# Shaping an antibody Fv against DnaA

The target was the chromosomal replication initiator protein DnaA from Anaerotignum sp.

Target sequence: MTASKRSNNIAYPRQIAMYLSRQMLDLSLPKLGEHFGGRDHTTIIHGINKIQENLKTDKNLQNVIFELENRIKGE

Starting Fv: VH: EVQLVESGGGLVQPGGSLRLSCAASEFNIRDYFMSWVRQAPGKGLEWVSVIFLSGVIYYADSVKGRFTISRDNSKNTLYLQMNSLRAEDTGVYYCARHRGRSFYYWGQGTLVTVSS VL: DIQMTQSPSSLSASVGDRVTITCQASQDVRKYLNWYQQKPGKAPKLLIFDANKLQTGVPSRFSASGSGTDFTFTISSLQPEDIATYYCHQNKQPPATFGQGTRLEIK

Here is the predicted structure of the unmutated complex.
């Protein structure tokens, strides 16, 4: 099993955005699908779950989330 | 005015447990990064844990697996559940609300003593 | 993890003296470096945030500078009430870390 640390250049940043939109803005799955190119609920749920799972161990992702949440707070 | 009030400190034997509380007023704890910071007697400050706006949590390696940070938004209260306590966990525990990346708002601290 | 090394560990100075404390990060923390004052039995008090910004209500004799890895905190004219321990703190990324502290005393 390959244990790559590299993020997908396009899908992973999108999944981070889905995660933060759900967690911080309480957007519904239909609303999230609307904002993310009409994606279905299964794709949205998969993206969110991937981020939640990776946050347990991926230090780089943890730092990215920290930076993004600080920017969203506007401070 | 923003206020943070810690409670739940006390004397406990090694291996024991305590739950610290930090009651917040004049803001909603859900909207801010919240941290616990501790200080052993006569020593410097040591960050313990943070809970993010999103609910993401980090711990210092020294407490990971033993301590659990949480919040109850309906009670506007931050908690630190401390299990498997050790002598080196002795100290004053402060809660802090982040202001950007700084800790502007601090509670008065609550003393935890882990001793036989 | 980012280590913060603070110098000196303790310092004795006279009223009116210029006091300088330094803080070095083991890696780039950009501007995310803060300075706190702590008096015995009290919680820390934020003096300087984001490397060089003076917190509201903090006397103008306090100042700080730096970015990246090397930071300096200055009291331009030491006052008796400045007896305290001073800490630098990085919060560029978790885990947040503090310097070891500088205990400042009046001669």
């Amino acid at each position: 099993m390959t244990a790559s640390k590299r993020s997908n250049n396009i899908a992973y940043p999108r999944q981070i955005a889905m995660y933060l939109s759900r967690q911080m803005l309480d957007l519904s799955l239909p609303k999230l699908g609307e904002h993310f190119g009409g994606r279905d609920h299964t794709t949205i749920i998969h993206g969110i779950n991937k981020i939640q799972e990776n946050l347990k161990t991926d230090k780089n992702l943890q730092n990215v989330i920290f930076e993004l949440e600080n920017r969203i707070k506007g401070e | 005015e923003v206020q943070l009030v810690e409670s739940g400190g006390g004397l406990v034997q090694p291996g024991g447990s305590l739950r610290l509380s930090c009651a917040a007023s004049e803001f909603n704890i859900r909207d801010y990064f919240m941290s616990w910071v501790r200080q052993a007697p006569g020593k410097g400050l040591e960050w313990v844990s943070v809970i993010f706006l999103s609910g993401v949590i980090y711990y210092a390696d020294s407490v990971k697996g033993r301590f659990t940070i949480s919040r109850d938004n309906s009670k506007n209260t931050l908690y630190l559940q401390m299990n498997s306590l050790r002598a080196e966990d002795t100290g004053v525990y402060y809660c802090a609300r982040h202001r950007g990346r700084s800790f502007y708002y601090w509670g008065q601290g609550t003393l935890v003593t882990v001793s036989s | 993890d980012i280590q913060m090394t603070q110098s000196p560990s303790s310092l004795s100075a006279s009223v009116g003296d210029r006091v300088t404390i330094t803080c070095q990060a083991s890696q780039d923390v950009r501007k995310y470096l803060n300075w706190y004052q702590q008096k015995p039995g009290k919680a820390p008090k934020l003096l300087i945030f984001d490397a060089n910004k003076l917190q509201t209500g903090v006397p103008s004799r306090f100042s700080a500078s730096g970015s990246g890895t090397d930071f300096t905190f200055t009291i331009s004219s030491l006052q008796p009430e400045d007896i305290a321990t001073y800490y630098c703190h990085q919060n560029k990324q978790p885990p947040a870390t503090f310097g070891q502290g500088t205990r400042l005393e009046i001669k």

Every structure here was modelled, and every binding outcome is a prediction drawn from those models rather than a measurement.

## CDR-H1 and CDR-H2

The first step, H:D31S, left predicted binding about the same. (H: and L: mark the Fv's heavy and light chains, target residues have no prefix, and each chain is numbered sequentially.) H:Asp31 had only grazed Lys73, whereas the serine formed a hydrogen bond to it through its own backbone. The added bond brought no clear advantage, so the starting design remained the template, the best design so far and the basis for the next swap.

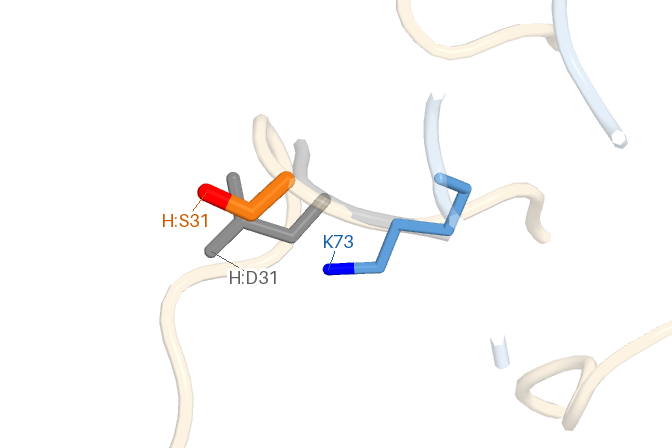
H:D31S beside Lys73, with the old side chain in gray, the new one in orange and target residues in blue. In every panel, a dashed line is a polar contact in that particular model; a bond that most other predictions lack is treated as absent in the text.

The swap H:Y58H also made no appreciable difference to predicted binding and was not kept. H:Tyr58 had rested against Gln62 and hydrogen-bonded to that residue's backbone. The smaller histidine ring preserved the packing without the bond, which suggested that the bond contributed little.

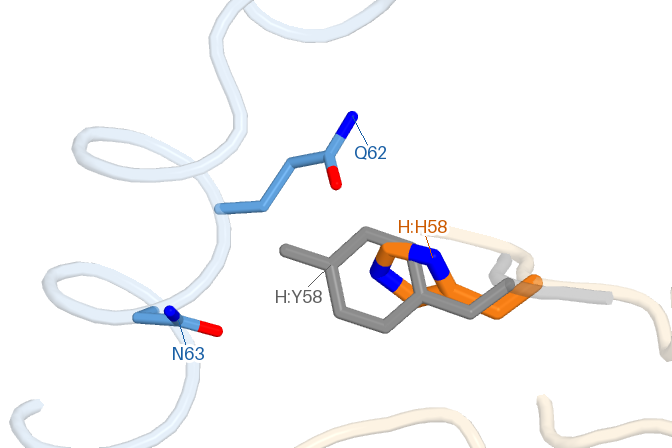
H:Y58H with Gln62 and Asn63 of the target.

With H:S54K, the Fv was predicted to bind worse. H:Ser54 had made backbone hydrogen bonds to Gln23 and Glu69, and its hydroxyl also bonded to Glu69. A lysine might in principle pair with that glutamate, but the variant could not be placed reliably on the target. A long, flexible side chain was probably a poor substitute for a hydroxyl held close to the backbone, and serine stayed.

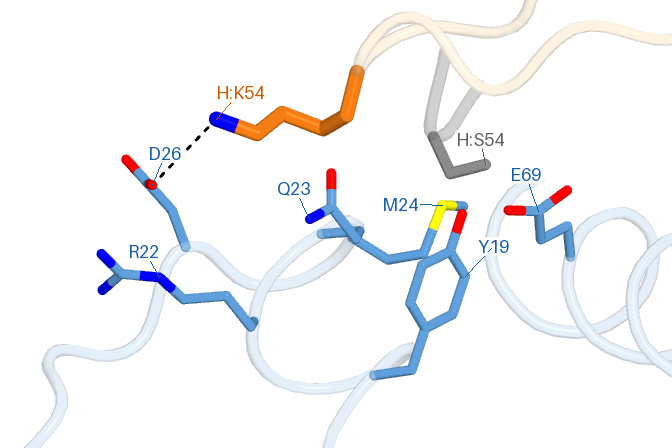
H:S54K among Tyr19, Arg22, Gln23, Met24, Asp26 and Glu69.

## The helix bearing Gln62 and Phe66

In the light chain, L:N91K was predicted to bind far worse and was discarded. L:Asn91, in CDR-L3, had lain against the ring of Phe66. The lysine variant gave no dependable model of the complex, so its contacts were unknown. One plausible cause was the cost of stripping water from a charged group beside a nonpolar surface.

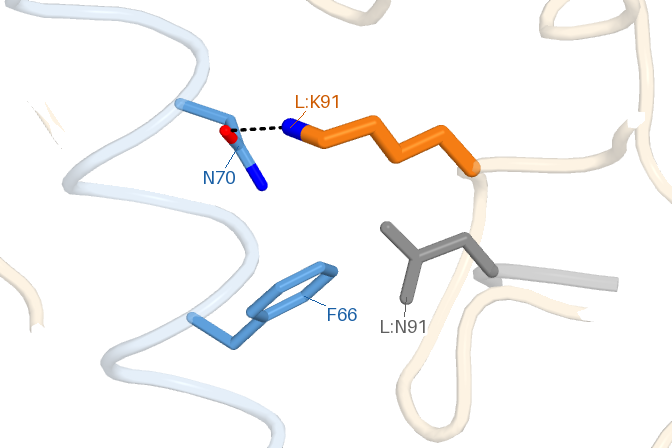
L:N91K with Phe66 and Asn70.

The next step, H:Y58E, likewise made predicted binding far worse. The tyrosine's packing and hydrogen bond at Gln62 gave way to an uncertain binding arrangement. Because histidine had lost the same bond harmlessly, the likelier problem was a negative charge at a position used for packing. The template kept its tyrosine.

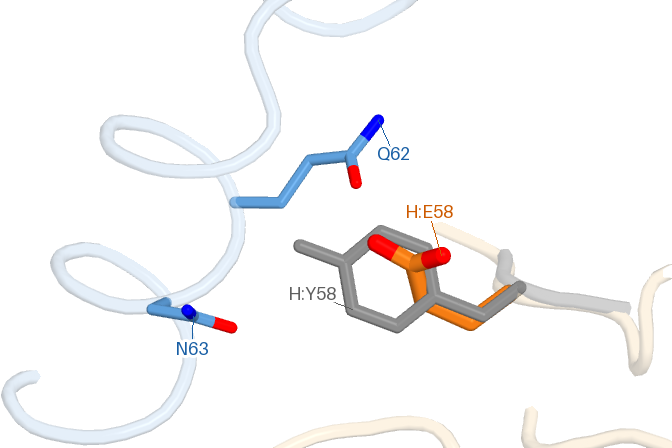
H:Y58E laid onto the earlier design's pose, with Gln62 and Asn63.

The L:N91L variant was predicted to bind better and became the new template. Like the asparagine before it, L:Leu91 sat against Phe66. Leucine is branched much like asparagine but carries methyl groups in place of a polar amide, which probably made it a better partner for the aromatic ring. Together with the lysine result, this pointed to a preference for a nonpolar side chain.

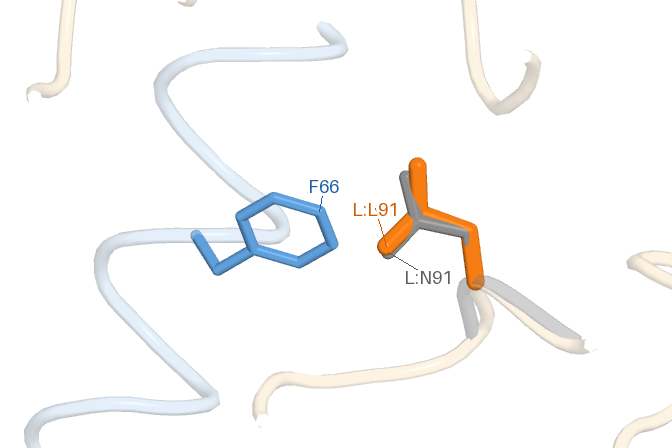
L:N91L next to Phe66.

## The surface from Glu67 to Lys73

On the new template, H:D31V was neutral for predicted binding and was set aside. In this background H:Asp31 already made a backbone hydrogen bond to Lys73, and valine did the same. A main-chain bond can survive a considerable change in side-chain chemistry, which may explain the tolerance.

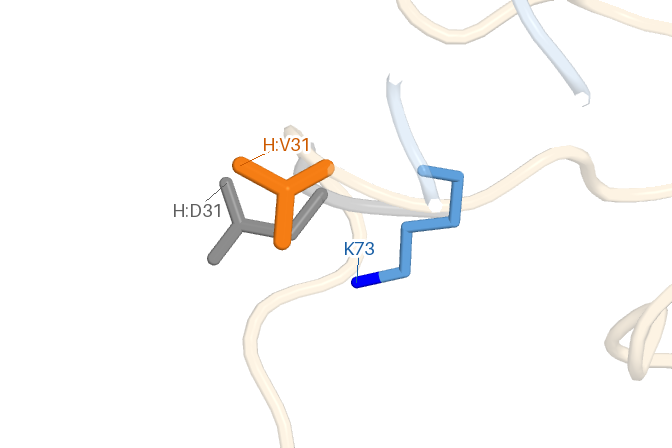
H:D31V next to Lys73.

Predicted binding became far worse with H:R101S. From CDR-H3, H:Arg101 had formed a salt bridge with Glu67 while lying against Phe66 and Asn70. Arginine can play both roles because its charged tip sits on a long chain that offers packing surface. Serine has neither the charge nor the reach, a likely reason for the decline, although its own model was too uncertain to read. The arginine was retained.

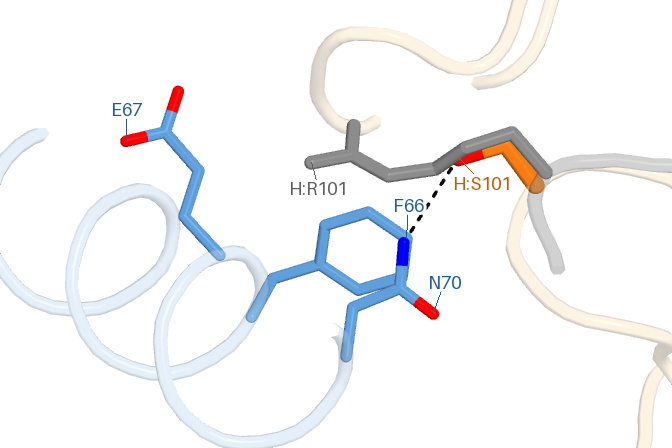
H:R101S with Phe66, Glu67 and Asn70.

The swap H:D31S was then repeated, now alongside L:Leu91, and this time the Fv was predicted to bind better. Aspartate and serine both made the backbone hydrogen bond to Lys73, so the contacts did not explain the gain. Nor did simple removal of the charge, since valine had not helped. H:Ser31 joined the template, an example of how one swap can fare differently in different backgrounds.

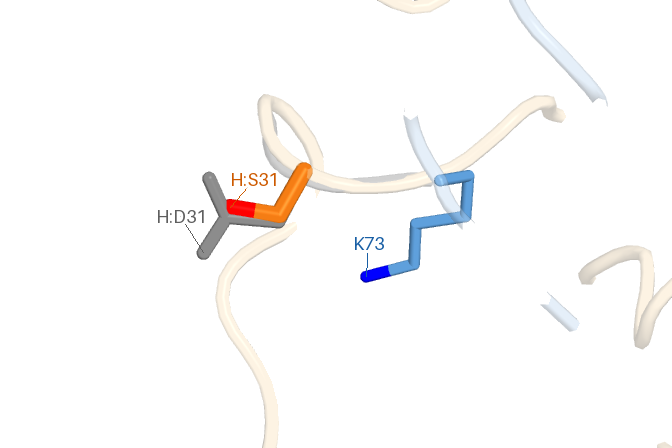
H:D31S next to Lys73.

## CDR-H2 and the base of CDR-H3

The H:V56T step gave a design predicted to bind worse, and valine stayed. H:Val56 had packed against Tyr19, while threonine hydrogen-bonded to Tyr19 and leaned on Leu55. These side chains have nearly the same shape, differing by a hydroxyl in place of a methyl group. The new bond apparently did not repay the loss of nonpolar surface and the cost of taking that hydroxyl out of water.

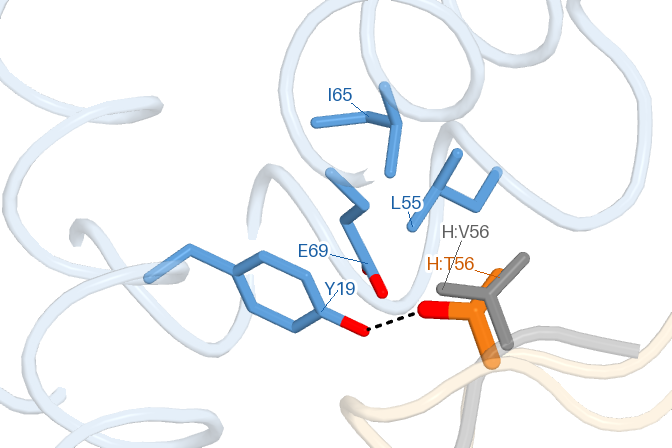
H:V56T among Tyr19, Leu55, Ile65 and Glu69.

At the base of CDR-H3, H:R97H was also predicted to bind worse and was dropped. H:Arg97 had only brushed Glu75, and histidine made no consistent contact with the target. So faint a contact hardly accounted for the result. The arginine may have supplied longer-range attraction to the glutamate or helped to support the loop.

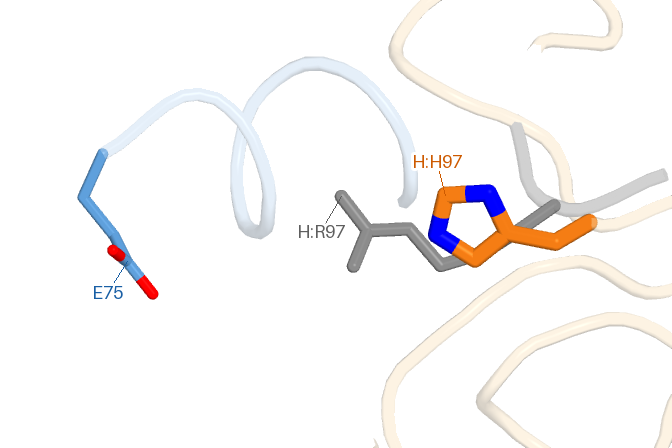
H:R97H with Glu75.

Predicted binding held level after H:F52L. H:Phe52 had covered Ile65, Phe66 and Glu69, and the smaller leucine no longer reached Ile65. Its neighbours adjusted: H:Val56 took up contact with Ile65, while H:Tyr58 met Phe66 and gained a hydrogen bond to the Gln62 backbone.

In CDR-H1, meanwhile, H:Arg30 lost a hydrogen bond to the Gln23 backbone, and Lys73 lost both its bond with H:Ser31 and its packing with H:Tyr32. The gains and losses seemed to cancel, and the template kept phenylalanine.

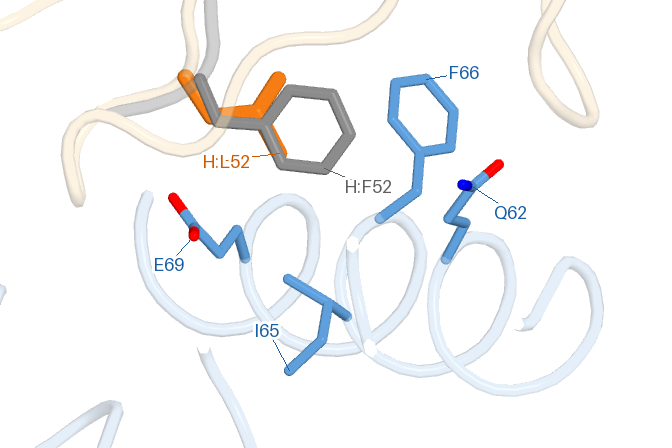
H:F52L with Gln62, Ile65, Phe66 and Glu69.

With H:Y58V, the Fv was predicted to bind better, and the swap was carried forward. In the template at this stage, H:Tyr58 packed against Gln62 without its earlier hydrogen bond, and valine preserved that packing. An aromatic ring was evidently unnecessary. Since histidine had been neutral and glutamate strongly unfavorable, a compact nonpolar side chain may have fitted best, though the contacts alone did not show why.

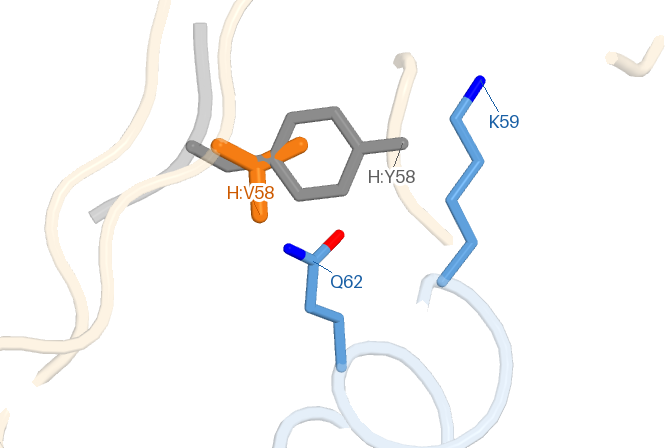
H:Y58V with Lys59 and Gln62.

## Around Glu67 and Glu69

The CDR-L1 swap L:R30S had little effect on predicted binding and was not adopted. L:Arg30 had formed a salt bridge with Glu67, whereas serine had no lasting contact with the target. The same substitution at H:Arg101, which shared that partner, had been very costly. The heavy-chain arginine also packed against the helix, which may be why it mattered more.

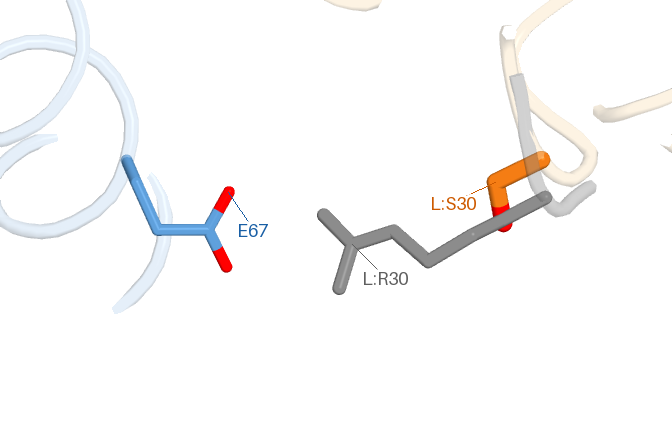
L:R30S with Glu67.

The H:S54R variant was predicted to bind far worse, leaving the template unchanged. Arginine lay against Gln23 and Met24 but gave up the serine's backbone and side-chain hydrogen bonds to Glu69. Next door, H:Leu53 traded packing with Met24 for packing with Glu69, and H:Arg30 lost its bond to the Gln23 backbone. As with lysine, a long, positive side chain seemed ill suited to a site where serine bonded at close range.

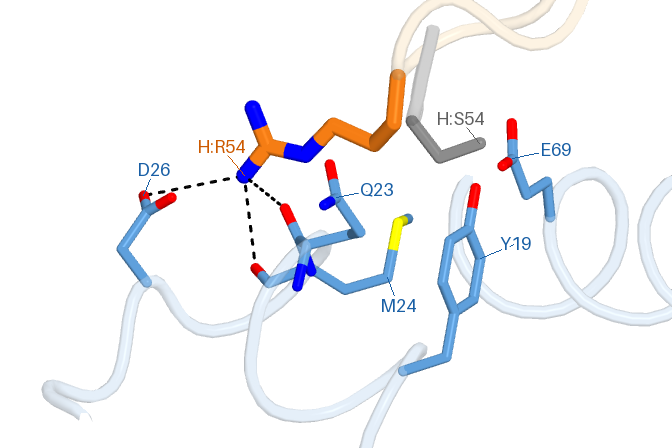
H:S54R among Tyr19, Gln23, Met24, Asp26 and Glu69.

## The interface as a whole

The best design combined L:N91L, H:D31S and H:Y58V. It was predicted to bind far better than the starting Fv, and its interface was modelled with confidence.

Final Fv: VH: EVQLVESGGGLVQPGGSLRLSCAASEFNIRSYFMSWVRQAPGKGLEWVSVIFLSGVIVYADSVKGRFTISRDNSKNTLYLQMNSLRAEDTGVYYCARHRGRSFYYWGQGTLVTVSS VL: DIQMTQSPSSLSASVGDRVTITCQASQDVRKYLNWYQQKPGKAPKLLIFDANKLQTGVPSRFSASGSGTDFTFTISSLQPEDIATYYCHQLKQPPATFGQGTRLEIK

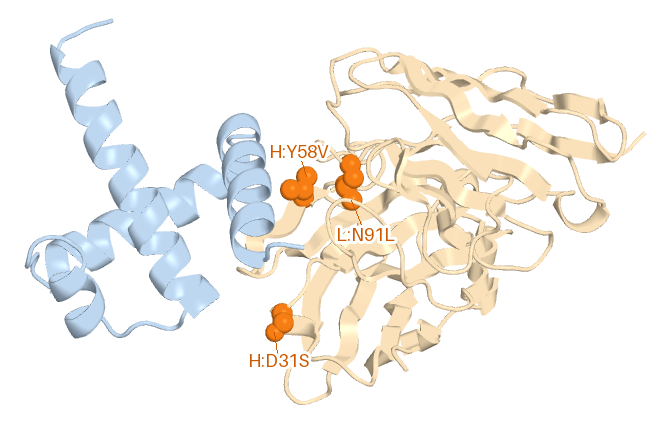
The final complex, with the target in pale blue, the Fv in pale orange and the side chains that differ from the start as orange spheres.

The predictions favored a largely nonpolar surround for Phe66, provided by H:Phe33, H:Phe52, L:Leu91 and L:Pro94, although H:Phe33 and L:Pro94 were never varied. Leucine was preferred to asparagine at L:91 and tolerated at H:52. Nearby, compact valines were favored at H:56, against Tyr19 and Leu55, and at H:58, against Gln62.

Among the polar positions, the predictions favored a small hydrogen-bonding serine at H:54 for Glu69 and an arginine at H:101 that could both pair with Glu67 and pack against Phe66 and Asn70. They also preferred arginine to histidine at H:97, and serine at H:31 once L:Leu91 was present. The salt bridge from L:Arg30 and the hydrogen bond from H:Tyr58 appeared dispensable.

By the same predictions, the choices to avoid were long, positive side chains at H:54, lysine at L:91, glutamate at H:58, a polar threonine at H:56 and a short, neutral serine at H:101.